A protein surface that sets charged side chains beside a largely nonpolar loop poses a mixed chemical problem: a binder must cover the hydrophobic groups while compensating every polar group that it strips of water. The site examined here, on a bacterial protein tyrosine phosphatase, was of this kind, and its partner was a helical minibinder of 79 residues. No experimental measurements were used; all structures and binding effects were computational predictions.

Target sequence: MSTEPKIRILYLCTGNSCRSQMAEAWTNHLKGHLIEARSAGVTPHGLDPGAVKAMAEAGLDISGQSSKDVDTLEHLEFDYVITLCDNAQRACPVFPAKTRVLHLPFDDPPRLAASARTEEEAMMHYRRVRDEIKAFVEKLPEVLTRDE

Starting binder sequence: QSELERLQLRFTEAMGEDFLRLARKFGVEAPPEELLERVMEEAKKNPEAMRALYELIQKNPEALEVHRKARKALARRDQ

Backbone model:
Amino acid sequence: MSTEPKIRILYLCTGNSCRSQMAEAWTNHLKGHLIEARSAGVTPHGLDPGAVKAMAEAGLDISGQSSKDVDTLEHLEFDYVITLCDNAQRACPVFPAKTRVLHLPFDDPPRLAASARTEEEAMMHYRRVRDEIKAFVEKLPEVLTRDE
Amino acid sequence: QSELERLQLRFTEAMGEDFLRLARKFGVEAPPEELLERVMEEAKKNPEAMRALYELIQKNPEALEVHRKARKALARRDQ
């Protein structure tokens, strides 16, 4: 039995600190037999501790993942690039014709948490977006091929 | 002039006529210091424009580096 190549997805945020890290982790966890997921940022600024905590509460340890510049991944080929915020969409690199670029925005937990009055309120934003991203990932890969 | 405008102008100058033809092919008109951002906007909507821009940048190492810097400047402006 031959091993079929996995679908390769890049999740792109501005900072690669939260949403794209969550999406990478959920995708490799739930769909790793079909999909190889990576994440990056246009202007990376470190893995967000709130994201690490929220994912740990859901049973996934992302503390070993890194916030990285999308330009360090230029040697890799992707079938899909999914931008998760408006800034990432605007500042997205150019990609080869075979790569389909999609825009699927999610709220920004670190930004929402910055105005929270308590740690519990702050974490509510991380958990909500974590779960919304999980729900999207559960529909992969079929949701990506629907519009072909 | 802003950093983004200077980088866009530098990109346009580095690529020369090939980039101007690409912009015209996809119906993009803008001053040289704004042209890259406008072409990138078109490329997000048009896969053929994305491919054309990608191929052009890949053949010119200076343009690739300037494009990266411009994207970072754009991301900083919009935060």

In the starting model, binder helix 4 lay against the target loop from V94 to A97, while K44 of helix 3 reached target Q89 and R90. Helix 5 formed salt bridges with target D69, D71, E74 and R90. Each design was made from, and compared with, the best one so far, called the template.

In the R71->P design, the predicted bond with the target was far weaker than in the starting template. Binder R71, in helix 5, had formed a salt bridge with target D71 and rested against A91 and P93; with proline, no reliable complex could be modelled. Proline lacks the amide hydrogen that a helix requires, so distortion of helix 5 was a likely cause. The mutation was discarded.

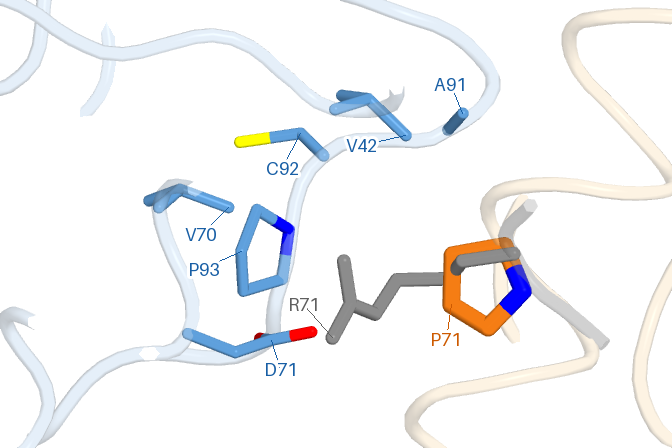
R71->P is laid onto the template's pose near target V42, V70, D71, A91, C92 and P93, with the old side chain in gray, the new one in orange and target residues in blue. Only one of the repeated predictions is pictured each time, with dashes for its possible hydrogen bonds; the text follows the consensus of the predictions, so the two can differ.

E55->K in the binder, when compared with the template, produced looser predicted binding. E55, in helix 4, had made no lasting contact with the target, yet the lysine design could not be placed with confidence. The contacts did not explain the cost of this charge reversal, and glutamate was retained.

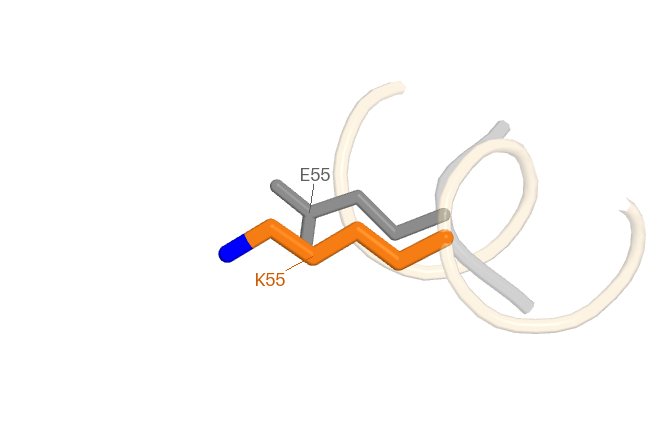
E55->K is shown in the binder, with no target residue near enough to be drawn.

The Y54->W design, modelled with the target, was seemingly a weaker binder. Y54 of helix 4 had lain across target V94, F95 and P96, whereas tryptophan left the binding arrangement uncertain. The larger indole may have been a poor fit for a patch that accommodated a single ring, and tyrosine stayed.

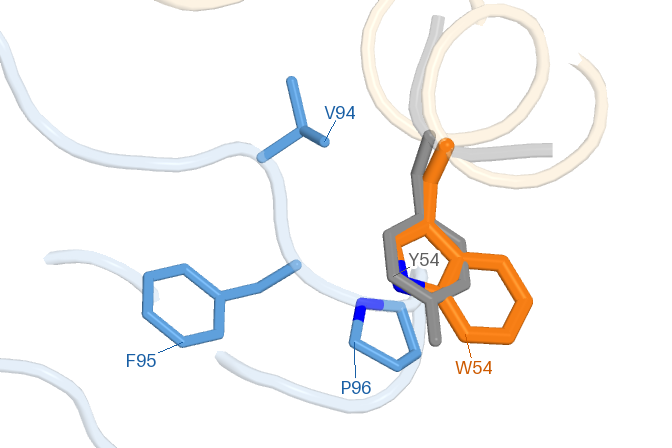
Y54->W is shown beside target V94, F95 and P96.

The computed effect of K72->L on binding, judged against the template, was a large reduction. From helix 5, K72 had touched target T43 and paired with both D69 and D71. The leucine design gave no dependable model of the complex, plausibly because a hydrocarbon side chain could not compensate two neighbouring carboxylates. The template was unchanged.

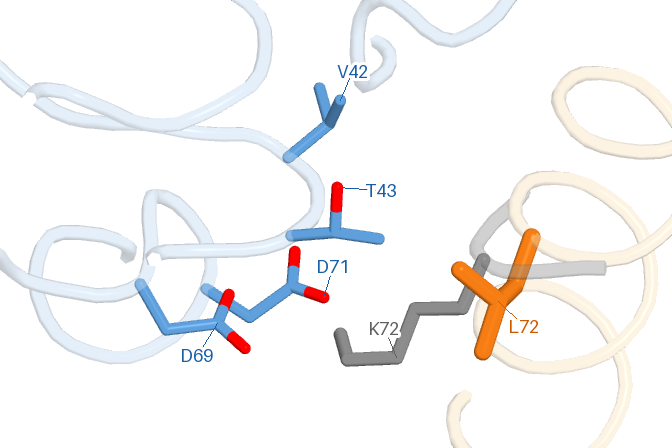
K72->L is shown with target V42, T43, D69 and D71.

As a result of R51->Q, predicted affinity increased. Arginine at this helix 4 position had simply leaned on target A97, while glutamine kept that contact and added a hydrogen bond to the A97 backbone. The shorter, neutral amide appeared better matched to the main chain of the loop, and this design became the template.

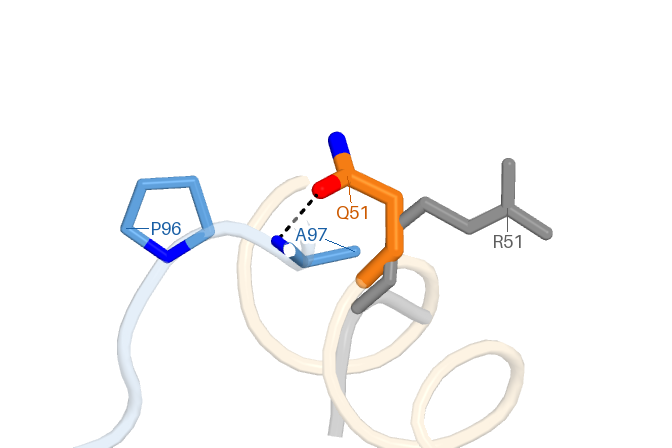
R51->Q is shown next to target P96 and A97.

In the P47->F design, the modelled association with the target was weaker than in the template. Both residues at this helix 4 position only grazed target A97, so the aromatic ring gained no real packing, and binder K44 lost its contact with target R90. Proline may have helped to set the local backbone geometry, and it was kept.

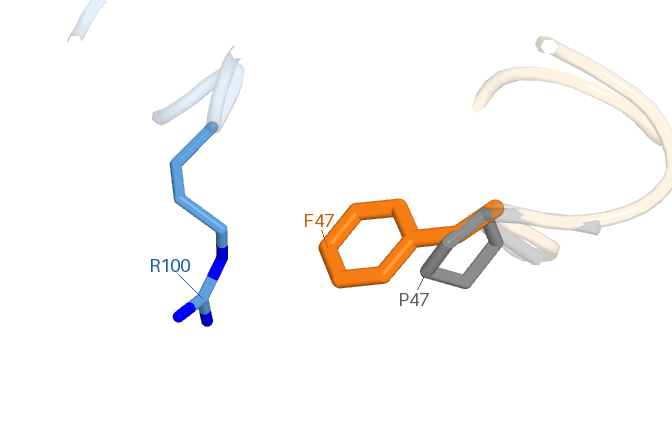
P47->F is shown with target R100.

M50->R, when compared with the template, produced far tighter predicted binding. Methionine in helix 4 had made a nonpolar contact with target V94; arginine instead formed hydrogen bonds to the backbone of target F95, P96 and T99. Loops often leave carbonyl groups unpaired, and a guanidinium group can donate to several at once, which probably accounted for the gain. Although binder K44 no longer rested on target R90, the mutation was carried forward.

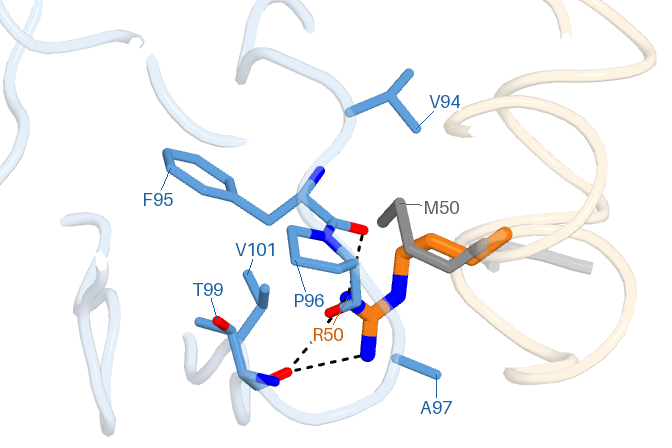
M50->R is shown among target V94, F95, P96, A97, T99 and V101.

The R50->K design, modelled in complex with the target, appeared to be a weaker binder. Lysine lay against target F95, P96 and A97 and retained the backbone hydrogen bonds to P96 and T99, but lost the one to F95. Because the charge was conserved, the result suggested that arginine's broader array of donors mattered. R50 remained in the template.

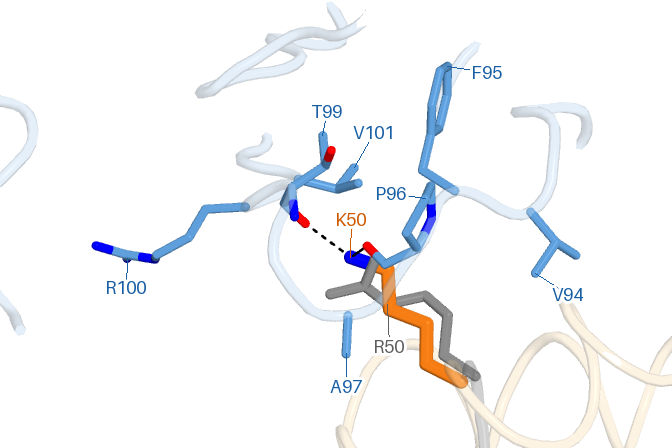
R50->K is shown with target V94 to A97 and T99 to V101.

The predicted effect of Q8->A/R68->K on binding was about neutral. Position 8, in binder helix 1, had no persistent target contact before or after. In helix 5, lysine reproduced both the packing of R68 against target D71 and its salt bridge with E74, consistent with either cation serving there. Neither mutation was adopted.

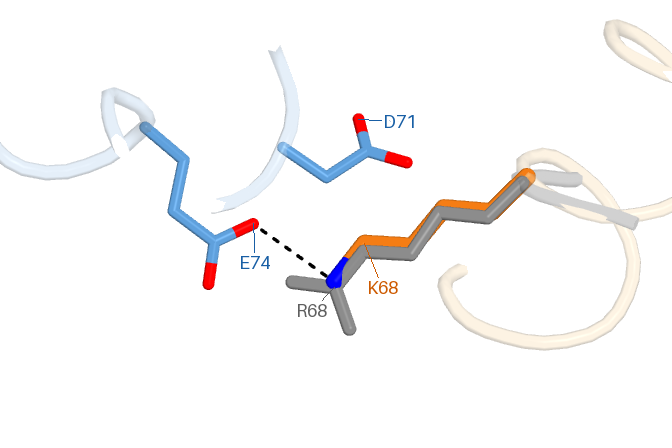
R68->K is shown beside target D71 and E74.

As a result of R68->T/R77->W, computed affinity decreased sharply. In helix 5, threonine lost the salt bridge with target E74 and scarcely reached D71, while tryptophan removed a positive charge near target R90 but found no stable contact. Binder H67 and A75 gained contacts with target V94 and V42, respectively, without rescuing the design. The shorter side chain at 68 may have contributed, but the two mutations were not tested separately, and both were dropped.

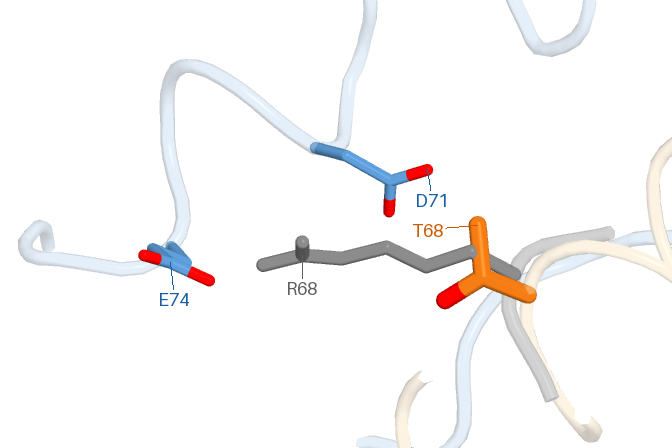
R68->T is shown with target D71 and E74.

In the R71->A design, the predicted bond with the target was about as strong as in the template. Alanine gave up the salt bridge with target D71 and only brushed V42 and A91. Elsewhere, binder K44 gained a hydrogen bond to the backbone of target R90, and binder H67 both packed against target V94 and bonded to its backbone, perhaps offsetting the loss. The template kept R71, but the tolerance of alanine suggested that proline had harmed the helix itself.

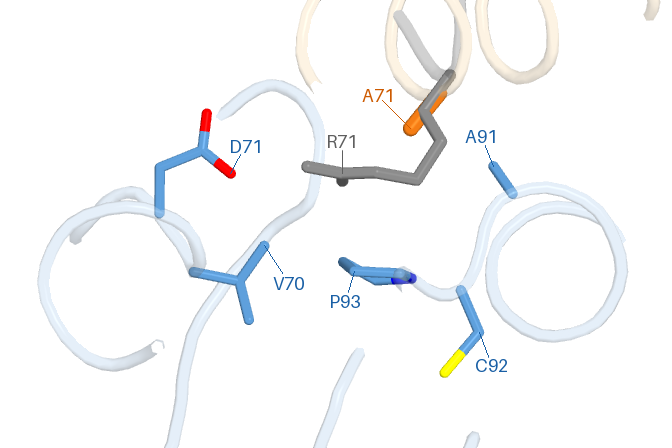
R71->A is shown near target V70, D71, A91, C92 and P93.

K44->R in the binder produced tighter predicted binding than the template. Lysine in helix 3 had donated a hydrogen bond to the backbone of target Q89, whereas arginine packed against that residue. Its flat guanidinium group may have offered a better surface, although this exchange of contacts did not clearly explain the gain. The design became the new template.

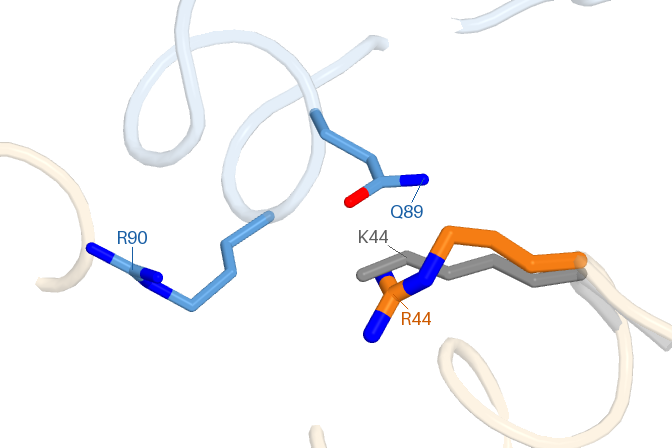
K44->R is shown beside target Q89 and R90.

The D78->N design, modelled in complex with the target, was seemingly no different as a binder. D78 of helix 5 had formed a salt bridge with target R90, while asparagine made only glancing contact with N87 and R90. Binder Q51 lost its packing against target P96, and binder R77 no longer sat near the like charge of target R90. Relief of that repulsion may have balanced the lost attraction. Aspartate was retained.

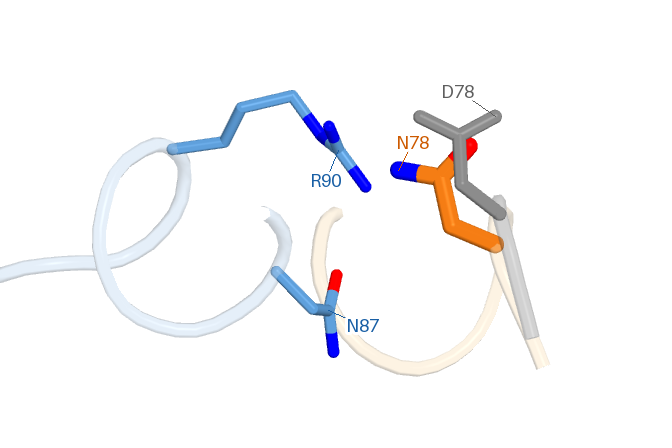
D78->N is shown with target N87 and R90.

The effect of Q51->F on predicted binding, judged against the template, was a large reduction. Phenylalanine still touched target A97 but lost glutamine's backbone hydrogen bond there and its contact with P96. Binder R50 also ceased to pack against target F95, although binder R44 gained contact with target R90. As with the earlier arginine at 51, packing without the hydrogen bond seemed to serve less well, and Q51 stayed.

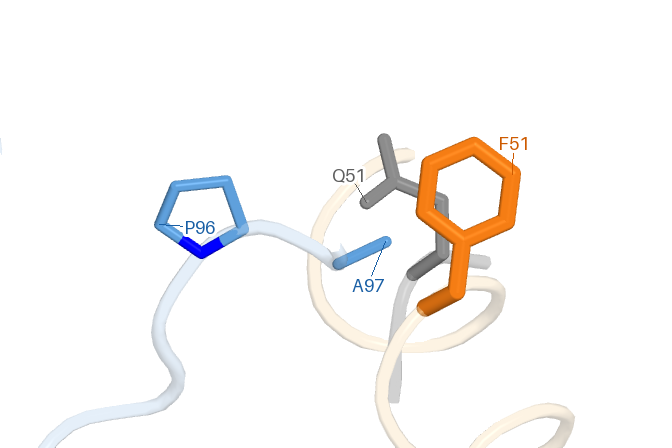
Q51->F is shown next to target P96 and A97.

As a result of L64->H/L74->I, predicted affinity increased. Both positions lay in binder helix 5. L64 had hardly reached target E74, whereas histidine formed a hydrogen bond to it; binder I74 rested on target R90 as leucine had. Meanwhile, binder R68 lost its salt bridge with target E74, and binder K72 its contact with target T43. A polar partner for the carboxylate was a plausible benefit, but neither mutation was isolated, and they entered the template together.

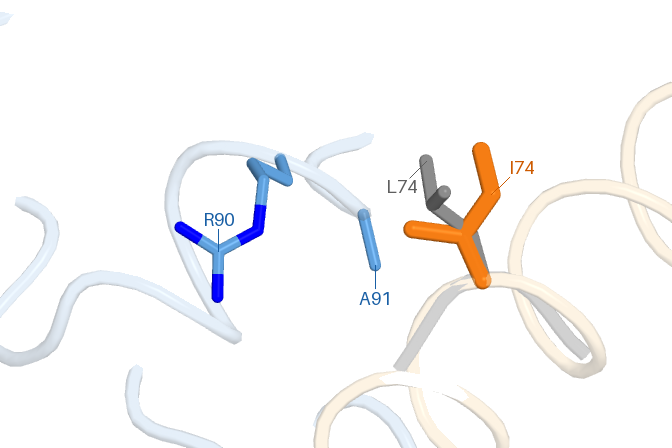
L74->I is shown beside target R90 and A91.

In the R50->Y design, the computed bond with the target was far weaker than in the template. Tyrosine lay against target V94 and F95 and bonded to the F95 backbone, but the hydrogen bonds to P96 and T99 disappeared. Binder Q51 lost its packing against target P96 and A97, and at target R90, binder D78 lost packing while binder R44 gained it. A rigid ring with one hydroxyl apparently could not replace several donors, so arginine was kept.

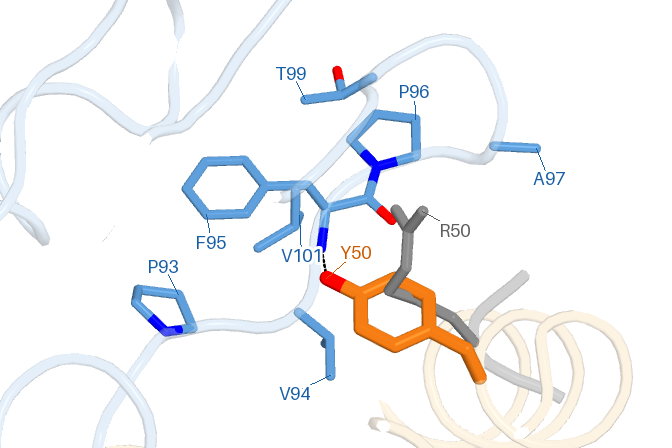
R50->Y is shown among target P93 to A97, T99 and V101.

The best design of the series was therefore K44->R/M50->R/R51->Q/L64->H/L74->I. It was predicted to bind far better than the starting design, and its interface was modelled with confidence.

Final binder sequence: QSELERLQLRFTEAMGEDFLRLARKFGVEAPPEELLERVMEEARKNPEARQALYELIQKNPEAHEVHRKARKAIARRDQ

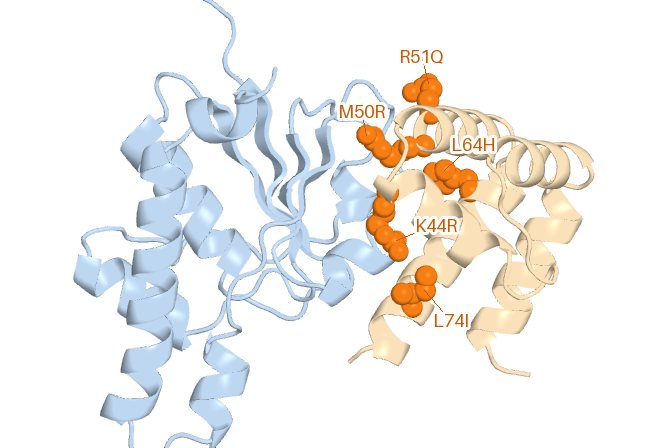
The final complex is shown with the target in pale blue, the binder in pale orange and the side chains that differ from the start as orange spheres.

Taken together, the predictions favored a binder that engaged the backbone of the target's nonpolar loop as well as its side chains. In helix 4, they favored arginine at 50, bonded to the main chain of target F95, P96 and T99, over methionine, lysine or tyrosine. At binder position 51, they favored glutamine, bonded to target A97, over arginine or phenylalanine. Binder L53 and Y54, with H67 from helix 5, supplied the packing around target V94, and arginine was preferred to lysine at binder position 44, beside target Q89.

Along helix 5, the predictions favored cationic or polar partners for the target's acidic residues: lysine at binder position 72 for target D69 and D71, and probably a long cation at 68. Binder H64, facing target E74, and binder I74, against target R90, were supported only as a pair. Salt bridges were not equally valuable, since those of binder R71 and D78 could each be removed with little predicted change. The models disfavored proline at 71 within the helix, leucine in place of K72 and charge reversal at binder E55. They also disfavored added aromatic bulk at binder positions 47, 50, 51 and 54, despite the hydrophobic character of the loop opposite.